# A minibinder on the strands and loops of a cystatin-like protein

The surface this binder covers is a largely hydrophobic patch of strands and loops, together with a stretch near the N terminus, on a cystatin-C-like protein from Schistocerca. The binder is a helical miniprotein of 86 residues. Every structure and binding effect described here is inferred by computation, and none is measured.

Target sequence: MKLVYFLAFLSLCISLNAHPVSEPTEVPPPGGLEDADVNDEAVKNAAAFAVGEIDKQQDSEYKLVLVEIISAQTQIVSGTMYYLELEIGESNCTKGIDVATTECIIQENSNNQICSVQVLEVQWVNILEASNINCVPKSESQKKKS

Starting binder: NEERSRRERERRVLELYLMINRKILKKLEREKDEIPENPQTREGYEMAKALIEEIRELIKQGSAANIPLIEMLQMMLKFIIQQIQQ

Computed backbone of the complex, before any changes:
């Protein structure tokens, strides 16, 4: 590391009347892709965001809703990258009619999809973005089983 | 096979930091025109941009040995940006 960066960092802290944060002591292993608990609130929030973004990309008559978080992995890289596998399907809510998503219920016999999606969350710069969205019909996702 | 798997994992980490920092830079540039000017905030913005560029140069070297340094600089970047936004 260049000493110049460390000194500049300290000078900026003094100039901003800031205190160095203690986060350097909790640096996670670089690029560790770790399984995440699908019941974790941060994972649920990332999944809900992802479904909203997928819904914007698809031209369906009904609002798409989350059926299940099939799996979640996280990667800590100055923020959190979520790698999600989701089941989604059409709800009883028509797009363009204002109803809270929490009140929309999956349709009986909906043609559900299995989607992989990446969600980048960097809270300290207010970044929340979905990318690499890939969805296939659930029947095709399970095709090799039969 | 373990060596190939490790190199691929390390390459993905470098690419991820590159992508994240590119998004951070775009956001900083977008917000530059919307933020009230004061000397301390402007100094912090210039330092954050300089730090992003230095991290980009380390990533371009392509060496996984730079990963610990990149991570430390990313934490410095986080701290600077959090102070700007107080």
């Amino acid at each position: 590391m260049k000493l110049v960066y460390f000194l500049a960092f300290l000078s900026l802290c003094i100039s901003l009347n800031a205190h160095p944060v203690s986060e350097p002591t909790e640096v996670p292993p670089p690029g560790g892709l770790e399984d995440a608990d699908v019941n974790d609130e941060a994972v649920k929030n990332a999944a809900a965001f992802a479904v909203g973004e997928i819904d914007k990309q698809q031209d369906s008559e009904y609002k798409l809703v989350l059926v299940e978080i099939i799996s979640a992995q996280t990667q800590i890289v100055s923020g959190t990258m979520y790698y999600l596998e989701l089941e989604i399907g059409e709800s009883n809510c028509t797009k363009g009619i204002d109803v809270a998503t929490t009140e929309c219920i999956i349709q009986e016999n909906s043609n559900n999809q299995i989607c992989s999606v990446q969600v980048l969350e960097v809270q300290w710069v207010n970044i929340l973005e979905a990318s690499n969205i890939n969805c296939v019909p659930k029947s095709e996702s399970q095709k090799k089983k039969s | 096979n373990e060596e190939r798997s490790r190199r691929e994992r390390e390459r993905r980490v470098l690419e991820l930091y590159l992508m994240i920092n590119r998004k951070i830079l775009k956001k900083l540039e977008r917000e530059k025109d919307e933020i009230p000017e004061n000397p301390q905030t402007r100094e912090g913005y210039e330092m954050a941009k300089a730090l992003i560029e230095e991290i980009r140069e380390l990533i371009k070297q392509g060496s996984a040995a730079n990963i610990p340094l990149i991570e430390m600089l990313q934490m410095m970047l986080k701290f600077i940006i959090q102070q700007i936004q107080q």

At the outset, binder helix 1 lays Leu16, Tyr17 and Ile20 against target Val77, while its Lys23 forms a salt bridge with target Glu129. Helix 3 meets target Phe9, Pro30, Ser78 and Trp124. Each mutant is made from and compared with the current lead, the best design so far.

## Helix 1 at target Val77

What happens when Tyr17His puts a smaller, more polar ring on binder helix 1?

Result: Predicted affinity decreases. Tyrosine rests against target Val77, whereas the histidine mutant cannot be placed reliably on the target. The larger ring may supply packing that this design needs, and the current lead keeps it.

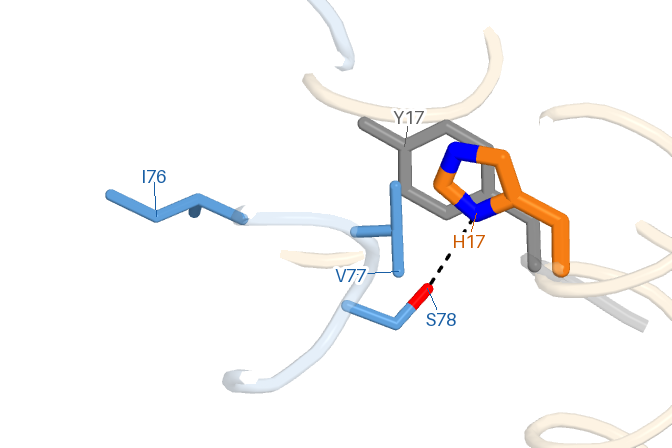
Tyr17His is shown with target Ile76, Val77 and Ser78, the old side chain in gray, the new in orange and target residues in blue. Throughout, dashed lines are the polar contacts of just the one model drawn; the discussion ignores those that don't recur across predictions.

## Along helices 2 and 3

Does shortening an amide side chain near the end of binder helix 3, with Gln85Asn, matter?

Result: Predicted affinity is about the same, and the mutation is set aside. Both side chains only graze target Trp124, so there is probably little to gain or lose.

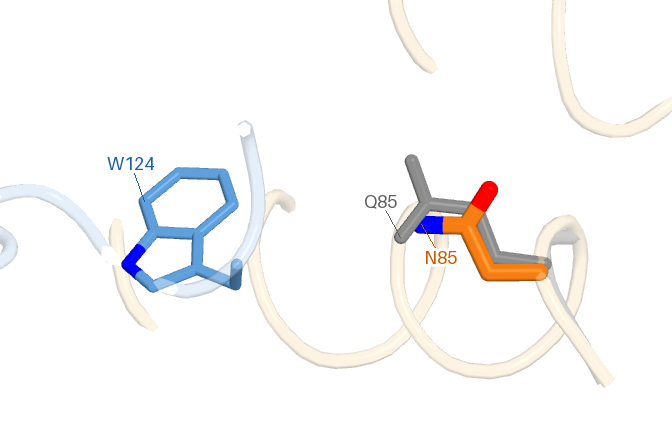
Gln85Asn appears beside target Trp124, with the old binder laid onto the new pose.

What about Met76Lys, which exchanges a flexible hydrophobic side chain on helix 3 for a charged one?

Result: The mutant is expected to bind about as well, and Met76 stays. Lysine gives up methionine's contact with target Phe9, but the binder shifts, bringing its Leu16 and Met19 against target Met81 and its Ile20 against target Val122. These gains may offset the loss.

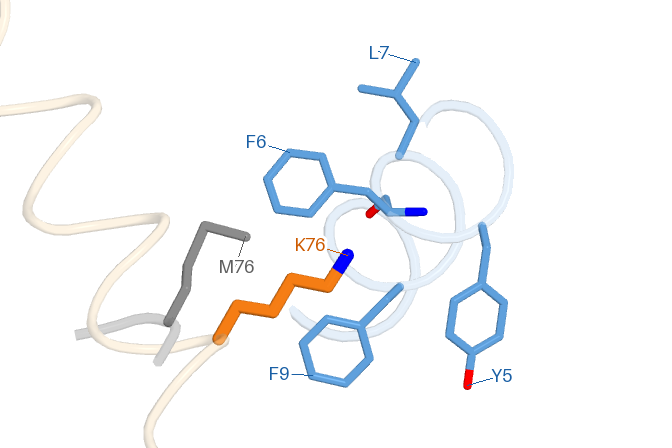
Met76Lys is drawn with target Tyr5, Phe6, Leu7 and Phe9.

How does the binder respond to Leu69Met, a longer, unbranched side chain on helix 3?

Result: It is expected to be a weaker binder, so the mutation is dropped. Neither residue holds a contact with the target, yet helix 1 moves. It gains contacts with target Met81, Leu120 and Val122 and loses others with Gly31, Gln75 and Val77, which suggests an indirect effect.

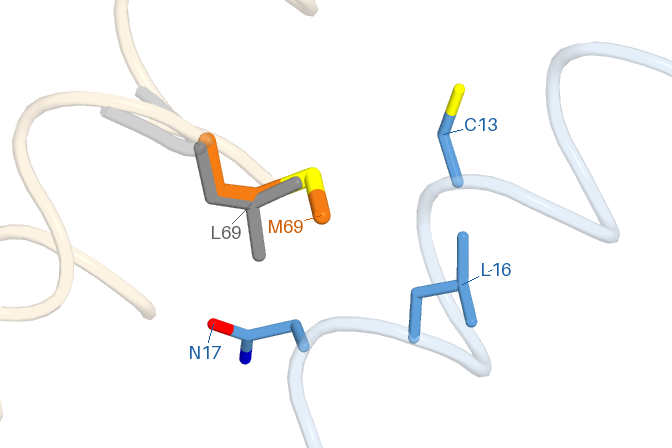
Leu69Met is shown with target Cys13, Leu16 and Asn17, the old binder overlaid on the new pose.

What does Glu54Val do by replacing a charge on binder helix 2 with a small hydrophobic group?

Result: Predicted affinity is essentially unchanged, and the current lead stands. Glutamate has no lasting partner on the target, while valine meets target Leu10 and Ile14. The shifted binder also reaches target Leu3, but its Val13 leaves target Gly31. New contacts evidently need not bring a net gain.

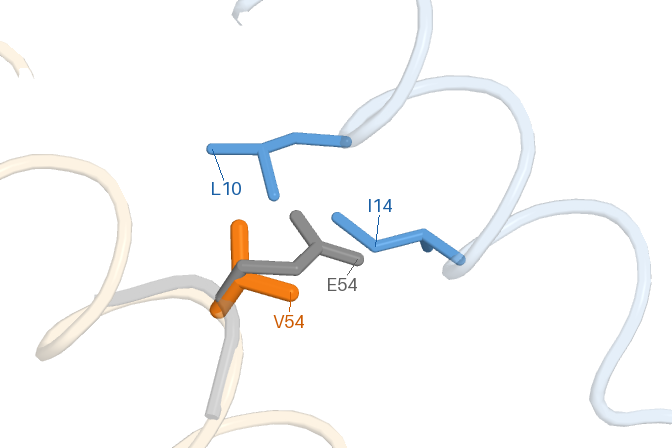
Glu54Val appears with target Leu10 and Ile14, the old binder superimposed on the new pose.

And if Gln74Leu swaps a polar amide on helix 3 for a hydrocarbon of similar size?

Result: Predicted affinity increases greatly, and this mutant becomes the current lead. Glutamine's hydrogen bond to target Ser78 gives way to leucine packing against target Trp124, whose broad ring suits a nonpolar partner. The binder resettles so that its Tyr17 contacts target Pro29 and Pro30 and hydrogen-bonds to the Pro30 backbone, although some other contacts with target Trp124 and Val125 lapse. The gain may owe as much to this new seating as to leucine's own contact.

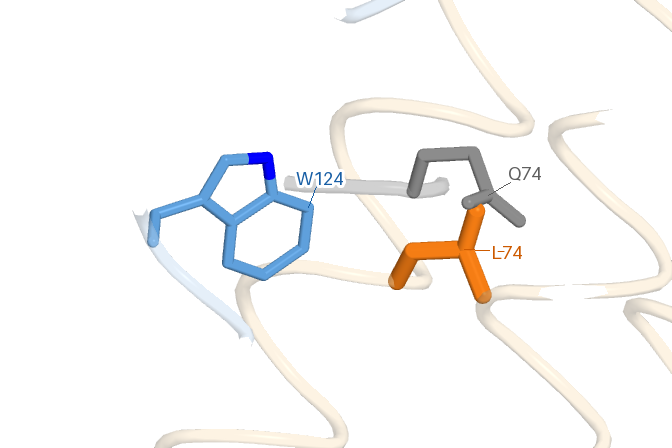
Gln74Leu is shown beside target Trp124, with the old binder laid onto the new pose.

## Helix 3 at target Ser78 and the N-terminal stretch

Can Glu71Met trade a carboxylate on binder helix 3 for a nonpolar chain?

Result: The mutation is expected to hurt badly and is discarded. In the current lead, Glu71 touches target Ser78 and hydrogen-bonds to it. Methionine finds no stable partner, and binder Tyr17 loses its hold on target Pro29 and Pro30 as the pose changes.

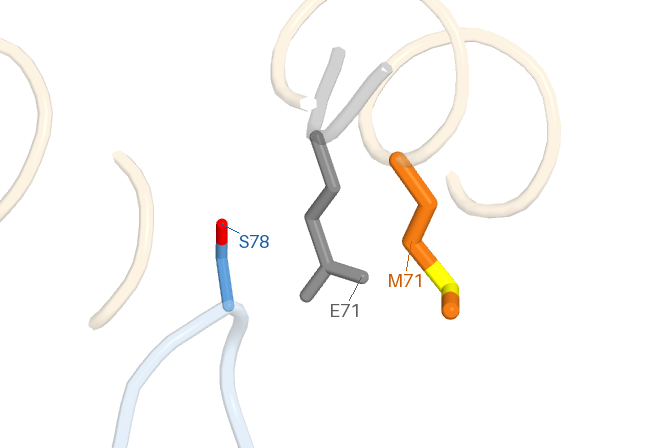
Glu71Met is drawn with target Ser78.

What of Glu71Gln, which keeps the shape and polarity but removes the charge?

Result: Predicted affinity decreases sharply, and Glu71 stays. Glutamine lies against target Pro30 instead of bonding to Ser78, and binder Tyr17 again loses its hydrogen bond to the Pro30 backbone. A charged carboxylate may accept a hydrogen bond from the serine better than an amide does.

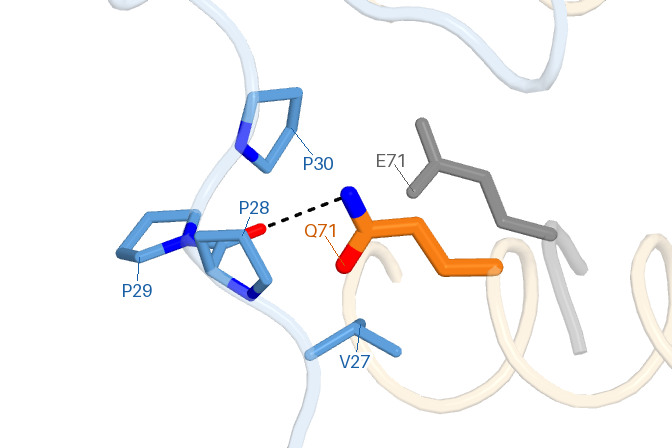
Glu71Gln appears with target Val27, Pro28, Pro29 and Pro30, the old binder overlaid on the new pose.

How does a rigid ring fare at the same position, in Glu71Pro?

Result: This mutant is expected to be a much weaker binder and is not kept. Proline only brushes target Ser78 and may also strain the helix. All three replacements lose the Ser78 hydrogen bond and pull binder Tyr17 from target Pro29, suggesting that glutamate helps hold the whole pose.

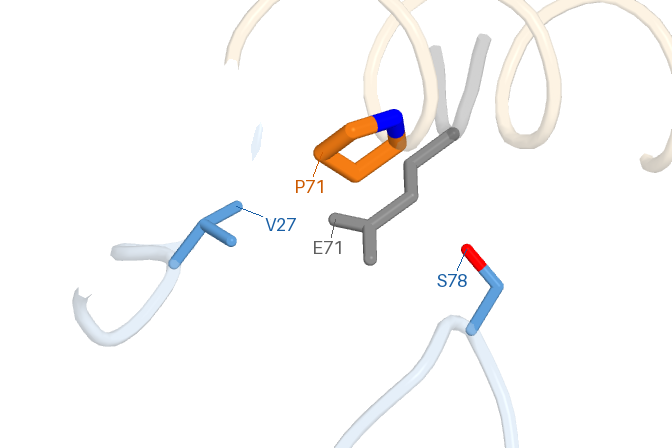
Glu71Pro is shown with target Val27 and Ser78, the old binder superimposed on the new pose.

What follows from Met76Leu, one hydrophobic residue for another on helix 3?

Result: Predicted affinity falls steeply, so methionine remains. Met76 now lies against target Leu10, whereas leucine meets Phe9, and the shift separates binder Tyr17 from target Pro29 and Pro30. Since lysine is tolerated here in the starting design, methionine's value may be specific to the newer pose.

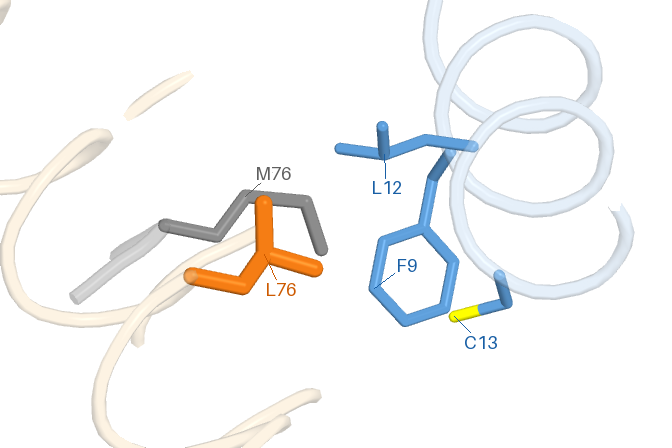
Met76Leu appears with target Phe9, Leu12 and Cys13, the old binder laid onto the new pose.

## The face of helix 1

What happens if Tyr17Ala trims the binder's aromatic side chain to a methyl group?

Result: A far weaker binder is expected, and the current lead stands. Tyr17 now touches target Pro29, Pro30, Val77 and Ser78 and hydrogen-bonds to the backbones of Pro30 and Ile76. Alanine is presumably too short to bridge these segments, and no dependable pose emerges.

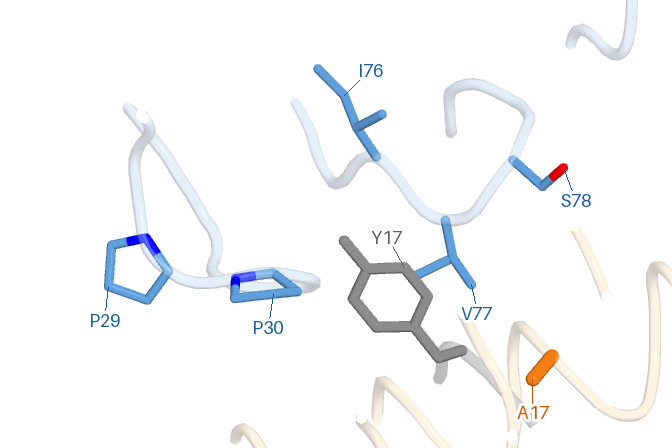
Tyr17Ala is drawn with target Pro29, Pro30, Ile76, Val77 and Ser78.

One turn along the helix, what does Ile20Gln do by introducing an amide?

Result: Predicted affinity decreases greatly, and Ile20 is retained. Isoleucine nestles against target Val77 and Leu120, while the mutant's placement is uncertain. Burying a polar group between those hydrocarbons is probably costly.

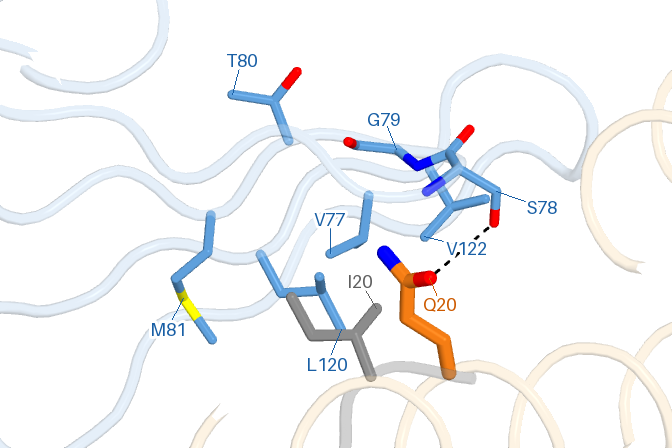
Ile20Gln is shown among target residues including Val77, Met81, Leu120 and Val122.

Another turn along, how does Lys23Tyr fare, with an aromatic ring in place of a positive charge?

Result: It is expected to hurt considerably and is left behind. Lysine lies against target Leu120 and pairs its charge with target Glu129. Tyrosine cannot form that salt bridge, which may be why the mutant finds no convincing pose.

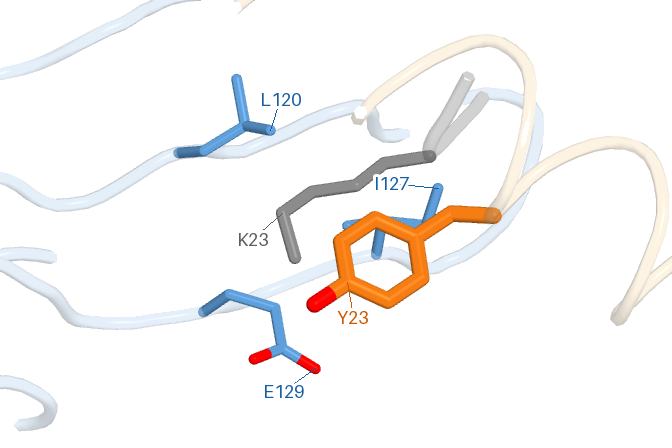
Lys23Tyr appears with target Leu120, Ile127 and Glu129.

What does Tyr17His do when made in the current lead?

Result: The mutant is expected to be a stronger binder and becomes the current lead. Histidine keeps contact with target Pro29, Val77 and Ser78. In a shifted pose, it exchanges tyrosine's hydrogen bonds for bonds to both the backbone and the side chain of Ser78.

The same mutation lowers predicted affinity in the starting design, and the two backgrounds differ only by Gln74Leu. Removing binder Gln74 may free Ser78, or may seat the helix where the shorter ring can reach it.

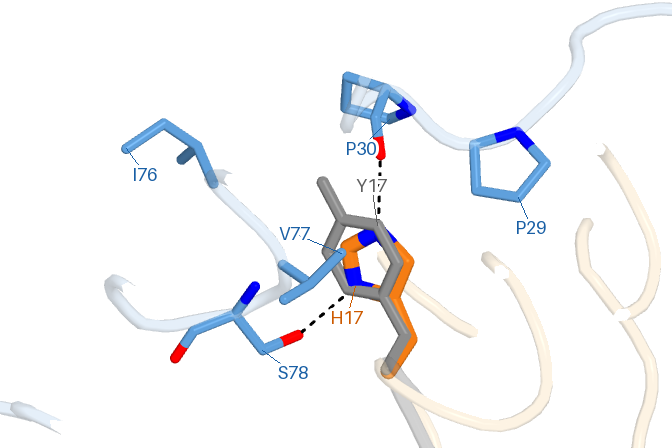
Tyr17His is shown with target Pro29, Pro30, Ile76, Val77 and Ser78, the old binder overlaid on the new pose.

## The C-terminal parts of helices 3 and 1

Does removing one carbon from binder helix 3, with Ile80Val, make a difference?

Result: Predicted affinity holds about level, and the mutation is not adopted. The pose moves, but neither side chain keeps a contact with the target.

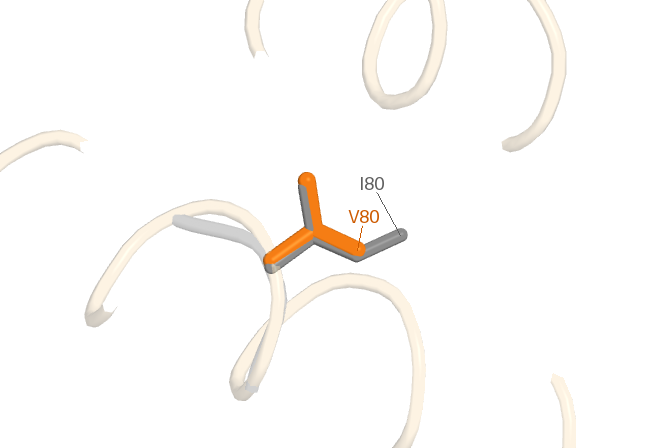
Ile80Val is shown with the old binder laid onto the new pose and no target residue near enough to draw.

What if Glu31Met makes a charged position on binder helix 1 hydrophobic?

Result: Predicted affinity drops a long way, and Glu31 stays. Methionine reaches target Val125, where glutamate has no regular contact, and binder Leu28 meets target Trp124. As the binder moves, however, its His17 loses its packing and hydrogen bonds with target Ser78. That loss probably outweighs the new hydrophobic contacts.

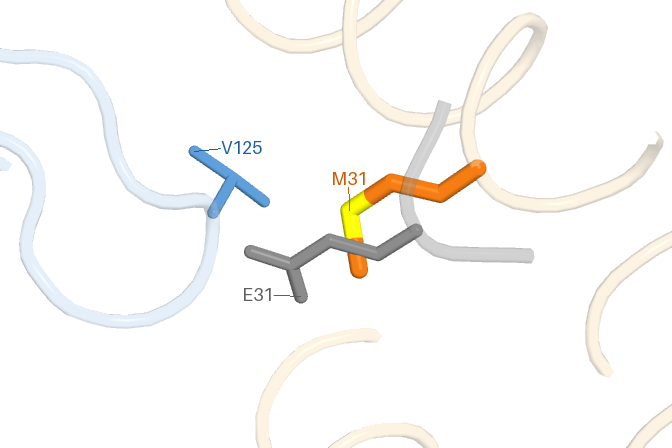
Glu31Met appears beside target Val125, the old binder superimposed on the new pose.

## The whole interface

The best design carries Gln74Leu and Tyr17His. It is expected to be a far stronger binder than the starting design, and its interface is predicted with confidence.

Final binder: NEERSRRERERRVLELHLMINRKILKKLEREKDEIPENPQTREGYEMAKALIEEIRELIKQGSAANIPLIEMLLMMLKFIIQQIQQ

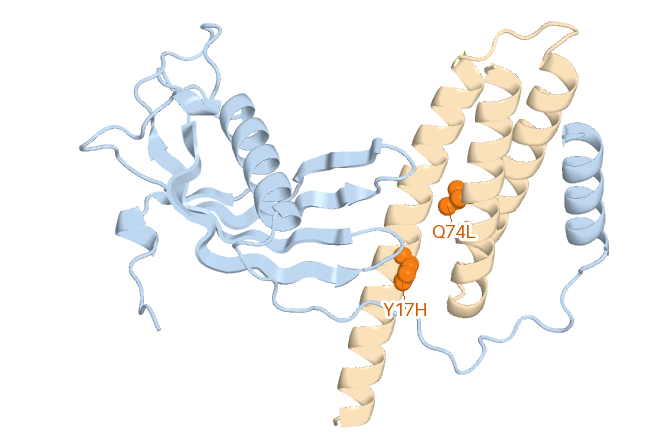
The whole final complex is shown with the target in pale blue, the binder in pale orange and the side chains that differ from the start as orange spheres.

So what does this target want? At the Ser78 loop, the predictions favor polar partners: binder His17, Asn21 and Glu71 all hydrogen-bond to that serine. Histidine is preferred over tyrosine at binder position 17 only once position 74 is leucine. Leu74 has no steady target contact in the final model, so its role may be to permit this arrangement.

Around that polar center, the models favor hydrophobic packing. Binder Leu16 and Ile20 cover target Val77, binder Ile24 and Met75 meet target Trp124, and binder Met76 rests on target Leu10. Lysines secure the neighboring strand and loop, with binder Lys23 pairing with target Glu129 and binder Lys27 bonding to the backbone of target Val125 and Asn126.

In this pose, the predictions argue against alanine at binder position 17, a polar amide at 20, tyrosine in place of the charge at 23, leucine at 76 and loss of the carboxylate at 71. They also disfavor an extra hydrophobic contact that comes at the expense of the hydrogen bonds to target Ser78.